# Nanobody substitutions against a bacterial DUF4258 domain-containing protein

Target, a DUF4258 domain-containing protein: MRIIYTRHFCEQLEERKRNSPVPLTIELIEDTIKNPDLVMQDPKYSKREWRIKKVAGRCFKVIVEDMGKEIVAITLMFDRTLRRKGLCR

Starting nanobody, numbered sequentially along the chain: QVQLAESGGGLVQPGGSLRLSCSASGGDFSSMIMGWYRQAPGKQRELVASIFVGQPSITNYADSVKGRFTISRDNVEKRVYLEMNNLKPEDTAVYYCNADLDYREYWGQGTQVTVSS

Computed backbone of the complex, before any changes:
């Protein structure tokens, strides 16, 4: 599986690193994409999925487009709503 | 914009059952993260159950209600339900429907559930 990082993803990664509760390493990002705890369809964009992993009690979410041979990483965040609602196992 | 209305509360004996209903309007129901909270007198409001209405639908329960309460949805009628079984006096509270949509949180007005002999 090949992962393609968009310019937007890279910009968001740099922004998130400044305030991240844990190190945002390539290892963490790729583990989340390849071995997520939960995969959900994005409710707004039918070609996108949420790849979710519980990290240090928080809900780490990477939004991707799965193209089969390739996965395009669109953006990343710690999802506070899923955490607050206990939906990030 | 989003409006939530609860119904189904009441007085019930210990061991009894109630089903709460919450209707949602004014938003994209399939994108909502919904839940039920409760607040007993003198206590903080606590999450009871939650559901992400999307695909797949996922749920969560407070430990105190696991195995007794079931949250569910009806996407056609835009409703979320809380089926409460084997009710105990400690379940007595005002129950509130809650929704998160587009980083905004919405609340219903609450419905009273009283479990007493």
């Amino acid at each position: 599986m090949r992962i393609i990082y968009t310019r937007h993803f890279c910009e968001q990664l740099e922004e998130r690193k400044r305030n991240s509760p844990v190190p945002l390493t390539i290892e963490l990002i790729e583990d989340t994409i390849k071995n997520p705890d939960l995969v959900m369809q994005d409710p707004k964009y039918s070609k996108r999925e949420w790849r979710i992993k519980k990290v240090a009690g928080r809900c780490f979410k990477v939004i991707v487009e799965d193209m089969g041979k390739e996965i395009v990483a669109i953006t990343l965040m710690f999802d506070r709503t899923l955490r607050r609602k206990g939906l990030c196992r | 914009q989003v409006q939530l209305a609860e119904s189904g509360g009441g007085l019930v004996q210990p061991g009894g059952s109630l089903r709460l209903s919450c209707s949602a309007s004014g938003g994209d129901f399939s994108s909502m993260i919904m839940g039920w909270y409760r607040q007993a007198p003198g206590k903080q409001r606590e999450l009871v159950a939650s559901i992400f209405v999307g695909q797949p639908s996922i749920t969560n329960y407070a430990d105190s209600v696991k195995g007794r309460f079931t949250i569910s949805r009806d996407n056609v009628e835009k409703r979320v339900y809380l089926e409460m079984n084997n009710l105990k006096p400690e379940d007595t509270a005002v129950y509130y429907c809650n929704a998160d949509l587009d980083y905004r949180e919405y609340w219903g007005q609450g419905t009273q559930v009283t479990v007493s002999s």

All structures and binding effects described here came from computation, and none was tested by experiment.

## Design 1: P56->I and D100->S

Together, P56->I in CDR2 and D100->S in CDR3 were predicted to diminish binding. The proline had rested against target M40, whereas isoleucine found no lasting contact. D100 had touched target T81 and formed salt bridges with R84 and K85, all of which serine only grazed. Binder Q55 also lost its backbone hydrogen bond to target Q41. A new salt bridge from binder E105 to target R84 apparently did not make up for these losses.

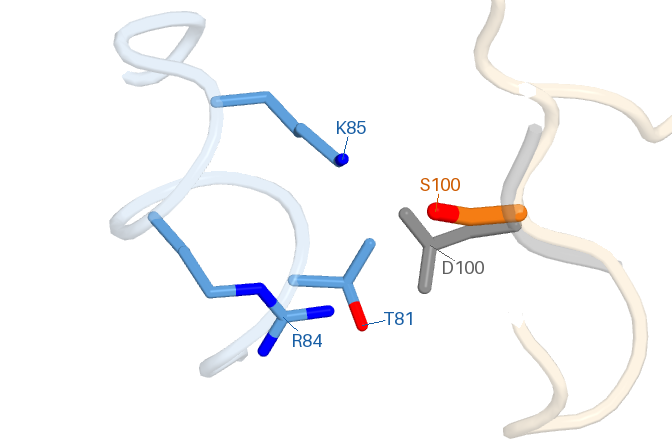
D100->S beside target T81, R84 and K85, with the old side chain in gray, the new one in orange and target residues in blue. Throughout, dashed lines are the polar contacts of just the one model drawn; the discussion ignores those that don't recur across predictions.

## Design 2: S50->K

With S50->K in CDR2, computed binding went down sharply. The serine had nestled against target K85 and hydrogen-bonded to its backbone. The variant could not be placed reliably on the target, plausibly because a long, positive side chain fitted poorly beside that lysine.

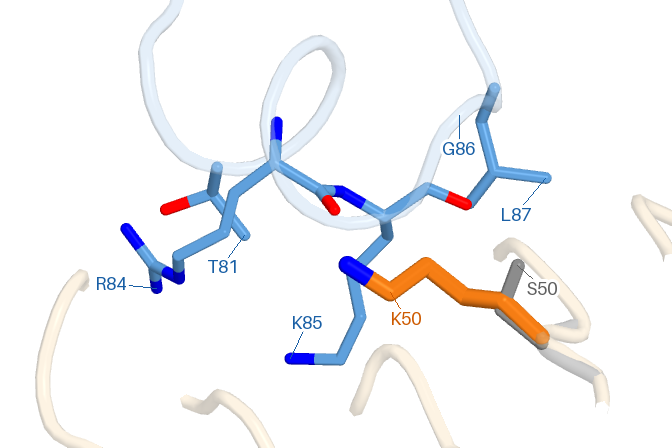
S50->K laid onto the parent's pose, near target R84, K85 and G86.

## Design 3: I58->D and D100->N

The design carrying I58->D in CDR2 and D100->N was predicted to bind far more weakly. It had no dependable binding mode. Aspartate put a charge where isoleucine had covered hydrophobic target L38, M40 and L87, while asparagine removed the charge that had paired with target R84 and K85. Either could have been responsible.

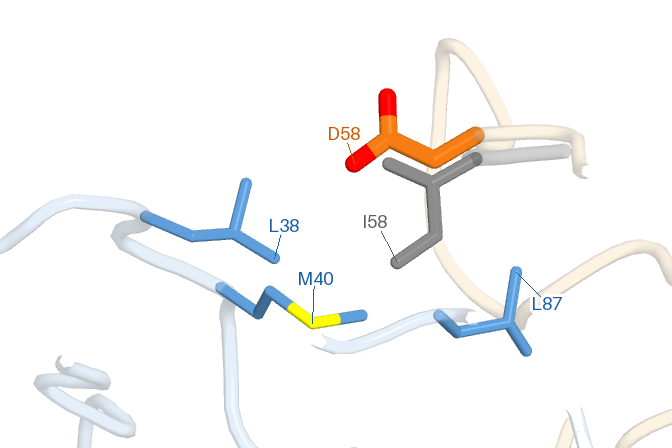
I58->D laid onto the parent's pose, near target L38, M40 and L87.

## Design 4: S50->W and N98->Q

Combining S50->W with N98->Q in CDR3 was predicted to diminish binding greatly. Both original residues had hydrogen-bonded to target K85, and the variant's position was uncertain. Both replacements were larger, so crowding around that lysine was a possible cause.

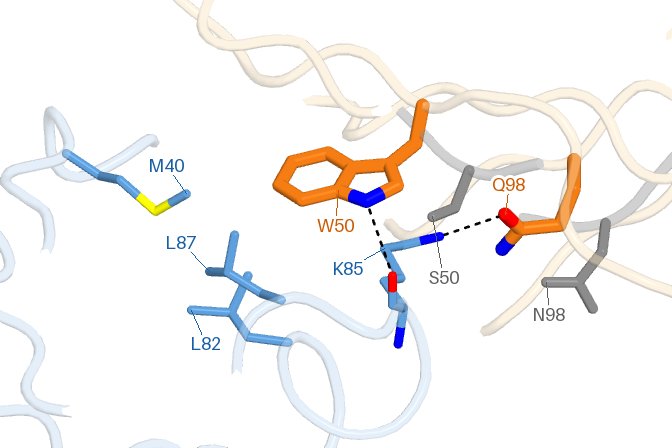
S50->W and N98->Q with target M40, L82, K85 and L87.

## Design 5: S31->F and G54->A

S31->F in CDR1 and G54->A in CDR2 were together predicted to boost binding. Serine had touched only target P43, but phenylalanine reached K44 too, and the new alanine brushed P43. Binder Q55 exchanged its backbone-to-backbone bond with target Q41 for another hydrogen bond to that backbone, and lay against the residue as well. Binder E105 gained a salt bridge to target R84, while binder I58 lost contact with target L87.

Better coverage of the target's P43 loop may have helped, though neither substitution could be credited alone. This design replaced the starting nanobody as the parent.

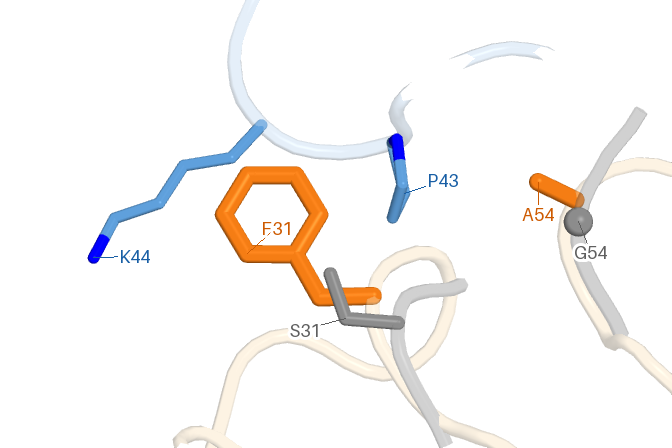
S31->F and G54->A beside target P43 and K44.

## Design 6: S50->E

The S50->E variant was predicted to bind much more weakly. A negative charge might seem suited to target K85, but the serine had bonded to that residue's backbone, and glutamate gave no trustworthy complex. Since lysine had also fared badly here, limited room seemed a likelier explanation than the sign of the charge.

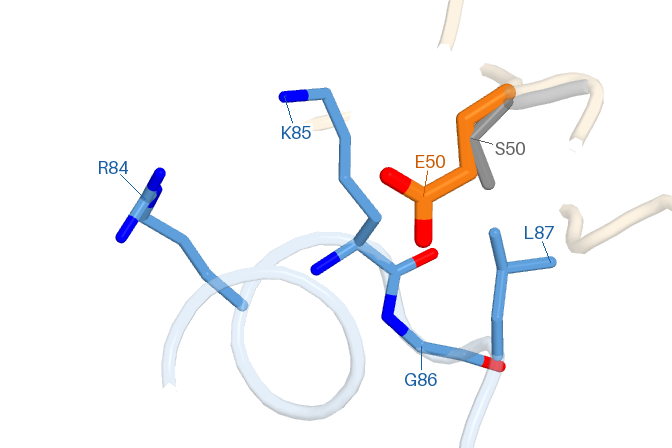
S50->E laid onto the parent's pose, near target R84, K85 and G86.

## Design 7: T59->N and N98->Y

Computed binding went down steeply with T59->N in CDR2 and N98->Y. In the parent, T59 had skimmed target L87 and R89, and N98 had hydrogen-bonded to target K85. The variant docked differently, with the tyrosine against target P21 and N59 faintly touching target P23 and T25. A bulky ring may have disrupted the K85 site, although it was not tested alone.

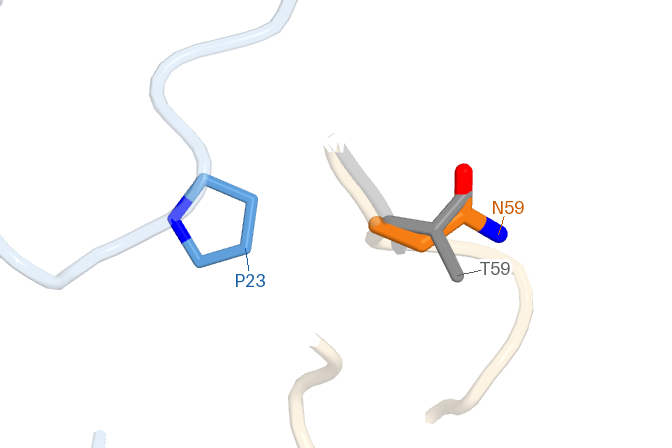
T59->N near target P23, with the parent laid onto the new pose.

## Design 8: G35->N and F52->G

Pairing G35->N in CDR1 with F52->G in CDR2 was predicted to diminish binding severely. No convincing placement emerged. Glycine removed the ring that had spanned a nonpolar patch of target M40, P43 and W50, while asparagine added bulk where G35 had lightly touched target K85. Both were plausible liabilities.

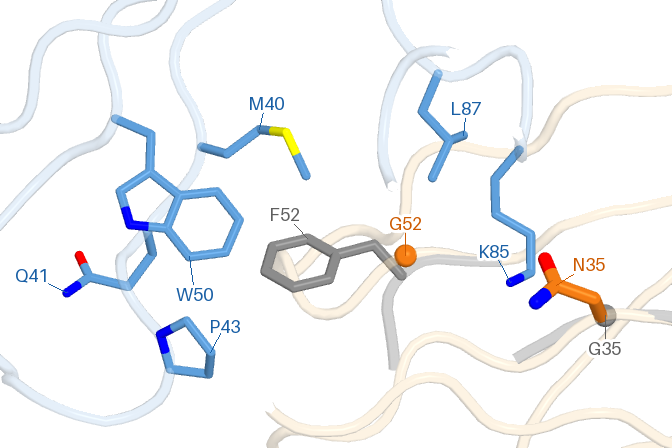
F52->G and G35->N laid onto the parent's pose, near target M40, P43, W50 and K85.

## Design 9: F31->Y and Y103->I

F31->Y with Y103->I in CDR3 left computed binding about the same. Tyrosine kept the phenylalanine's contacts with target P43 and K44, and isoleucine gave up only a marginal contact with target M77. Little had changed at the interface, and the parent was retained.

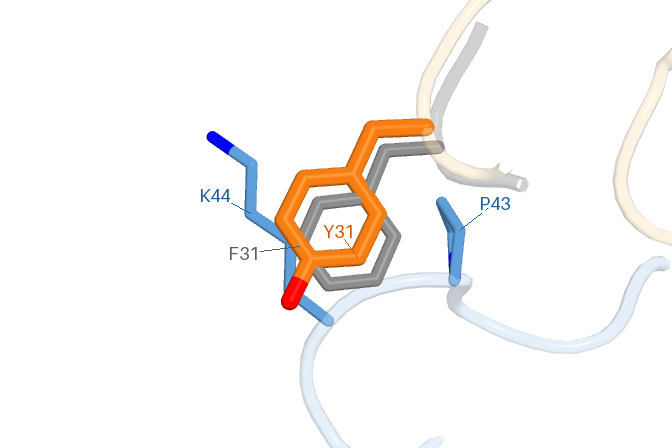
F31->Y beside target P43 and K44.

## Design 10: Q55->Y and T59->W

With Q55->Y and T59->W, both in CDR2, the nanobody was predicted to bind far more weakly. Q55 had lain against target M40 and Q41 and hydrogen-bonded to the Q41 backbone, whereas T59 had been peripheral. The variant's binding mode was unresolved, so lost bonding could not be distinguished from crowding by the new rings.

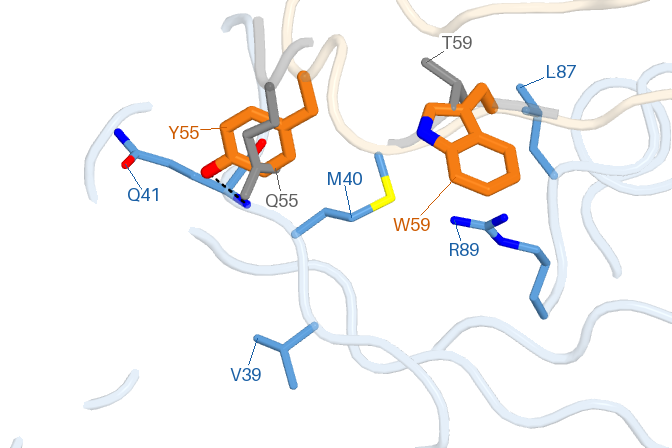
Q55->Y and T59->W with target M40, Q41, L87 and R89.

## Design 11: F31->G

F31->G was predicted to make little difference to binding. Glycine only grazed target P43 and lost the contact with K44. The ring therefore seemed dispensable, hinting that G54->A might have contributed to the gain in Design 5. The parent kept F31.

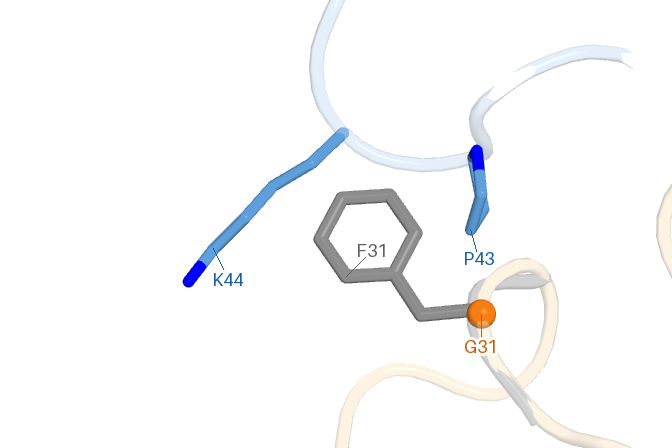
F31->G beside target P43 and K44.

## Design 12: I33->L and Y103->W

I33->L in CDR1 together with Y103->W sent computed binding far down. Isoleucine had contacted target T81 and K85, while leucine met T81 and L82 instead. Tryptophan made fuller contact with target M77 than tyrosine had. Losing nonpolar support for K85 may have outweighed that addition, but the tryptophan could also have been at fault.

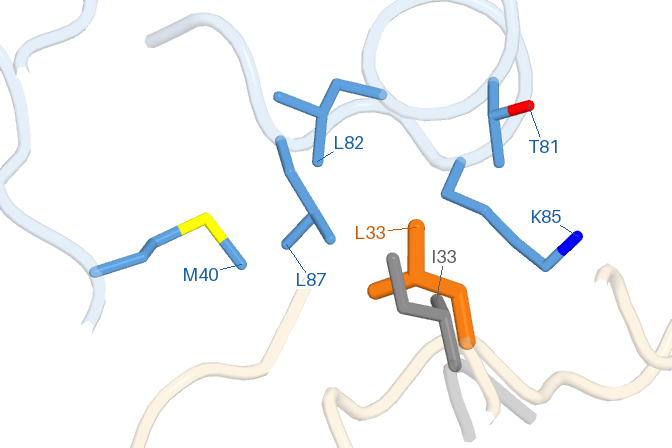
I33->L among target T81, L82 and K85.

## Design 13: I58->F

The single substitution I58->F was predicted to boost binding. Both side chains lay against target M40, so no new partner explained the gain. Aromatic rings often interact well with methionine, and phenylalanine may have covered it more effectively. This design became the parent.

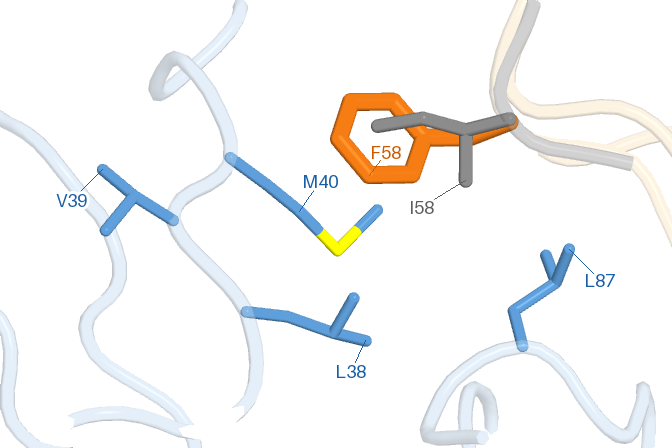
I58->F beside target L38, M40 and L87.

## Design 14: D100->K

D100->K was predicted to diminish binding drastically. It put a positive charge where aspartate had paired with target R84 and K85, and the complex could no longer be modeled with confidence. Lost salt bridges, probably compounded by repulsion, would account for this.

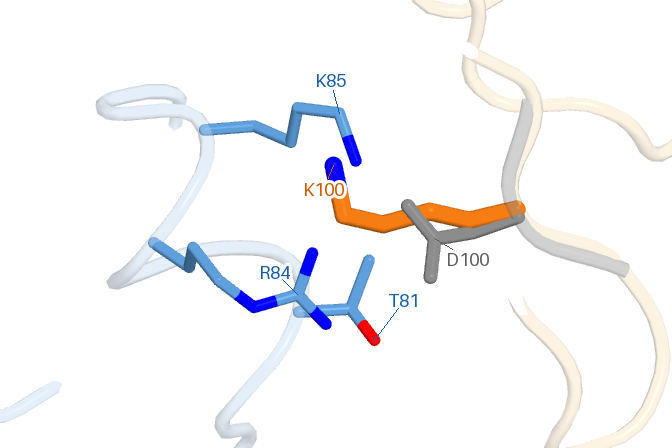
D100->K laid onto the parent's pose, near target T81, R84 and K85.

## Design 15: F31->T and D100->Q

The nanobody with F31->T and D100->Q was predicted to bind much more weakly. It lacked a reliable orientation on the target. F31 had contacted target P43 and K44, but even glycine had been tolerated there. The likelier cause was neutral glutamine, which could not form salt bridges with target R84 and K85.

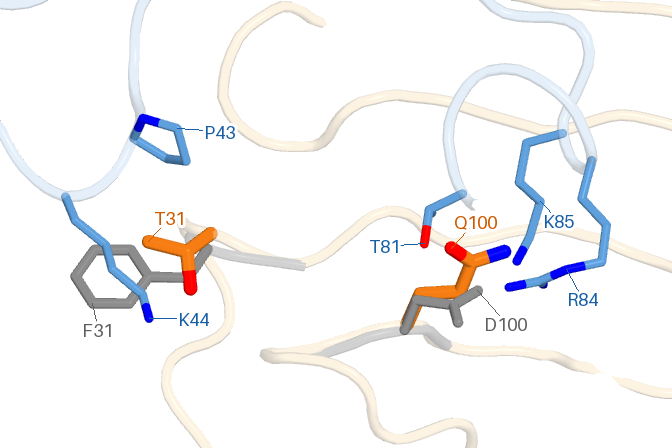
D100->Q and F31->T laid onto the parent's pose, near target P43, K44, R84 and K85.

## Design 16: F52->Y

Computed binding held roughly steady with F52->Y. Tyrosine preserved the contacts with target M40, P43 and W50 and added a hydrogen bond to the target's Q41 backbone. That bond may only have repaid the cost of taking a hydroxyl out of water. F52 stayed in the parent.

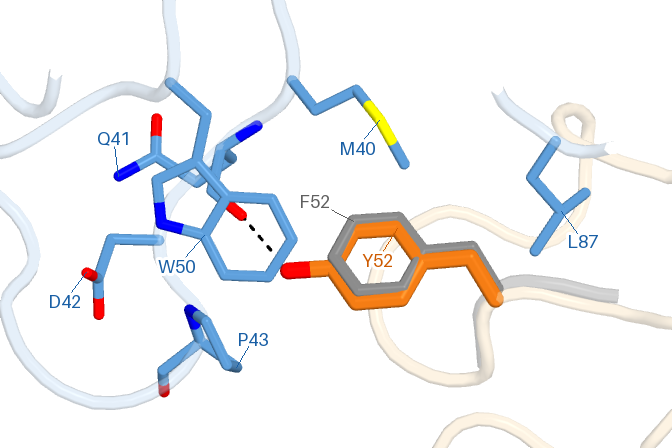
F52->Y beside target M40, Q41, P43 and W50.

## Design 17: F31->A and S57->R

With F31->A and S57->R in CDR2, the nanobody was predicted to bind more tightly. Alanine still reached target P43 and K44, and neither serine nor arginine at 57 made a steady target contact. The contacts did not explain the gain, and neither substitution was tested separately. Both passed into the new parent.

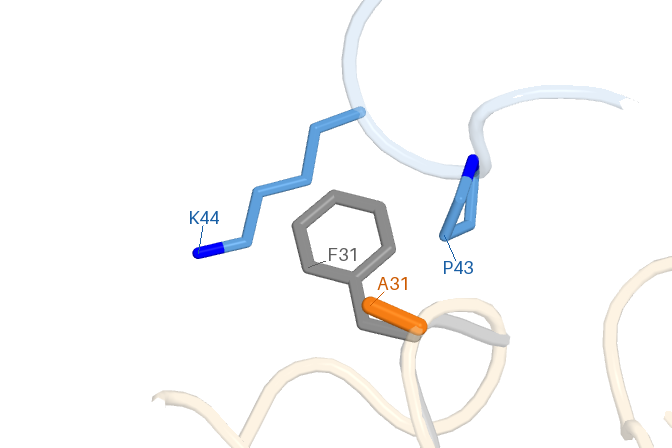
F31->A beside target P43 and K44.

## Design 18: S30->I

S30->I in CDR1 had no appreciable effect on computed binding. Isoleucine, like serine, only brushed target P43, so its extra nonpolar surface probably went unused. The parent was kept.

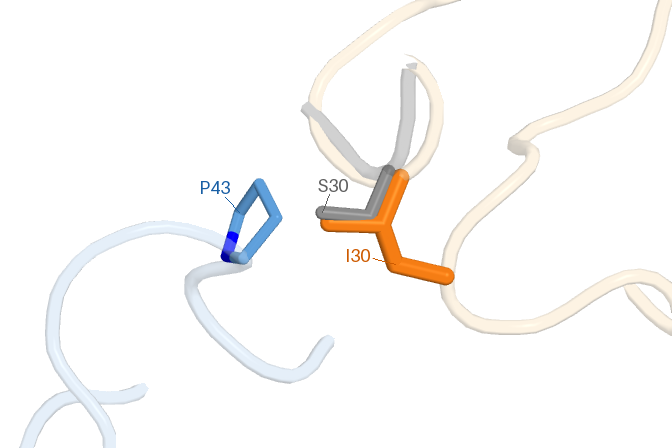
S30->I near target P43.

## The final nanobody

Design 17 was the best overall, carrying S31->A, G54->A, S57->R and I58->F relative to the start. It was predicted to bind far more tightly than the starting nanobody, with a confidently modeled interface.

Final sequence: QVQLAESGGGLVQPGGSLRLSCSASGGDFSAMIMGWYRQAPGKQRELVASIFVAQPRFTNYADSVKGRFTISRDNVEKRVYLEMNNLKPEDTAVYYCNADLDYREYWGQGTQVTVSS

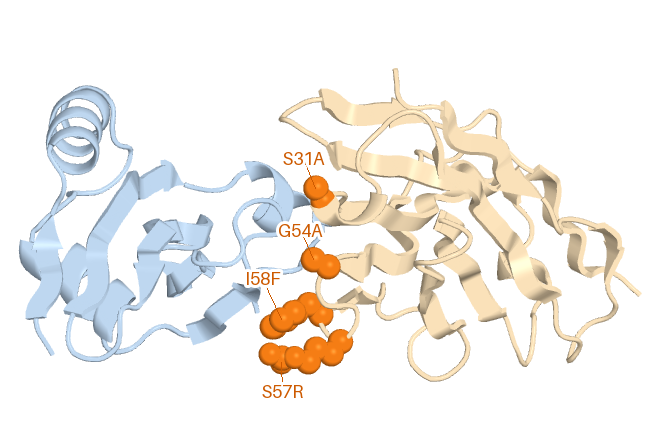
The whole final complex, with the target in pale blue, the binder in pale orange and side chains that differ from the start as orange spheres.

## What the predictions favor

The predictions favored a close fit around target K85. Binder I33, Y37 and L47 lay against it, N98 hydrogen-bonded to it, and S50 and N60 bonded to its backbone. A small polar residue at binder position 50 and a negative charge at 100, facing target R84 and K85, appeared especially important. Every design that enlarged S50 or N98 or replaced D100 had lower computed binding, although many carried another substitution.

The target's nonpolar patch favored aromatic rings: phenylalanine or tyrosine at binder position 52 against M40, P43 and W50, and phenylalanine at 58 against M40. Nearby, binder Q55 supplied a hydrogen bond to the target's Q41 backbone. The target's P43 and K44 loop needed little bulk, being met by binder A31 and A54 and by a salt bridge from binder D102 to K44.

The models argued against crowding target K85 or neutralizing or reversing binder D100. Less certainly, since these came in pairs, they also disfavored removing the ring at binder position 52, placing an acidic residue at 58, or replacing I33 or Q55.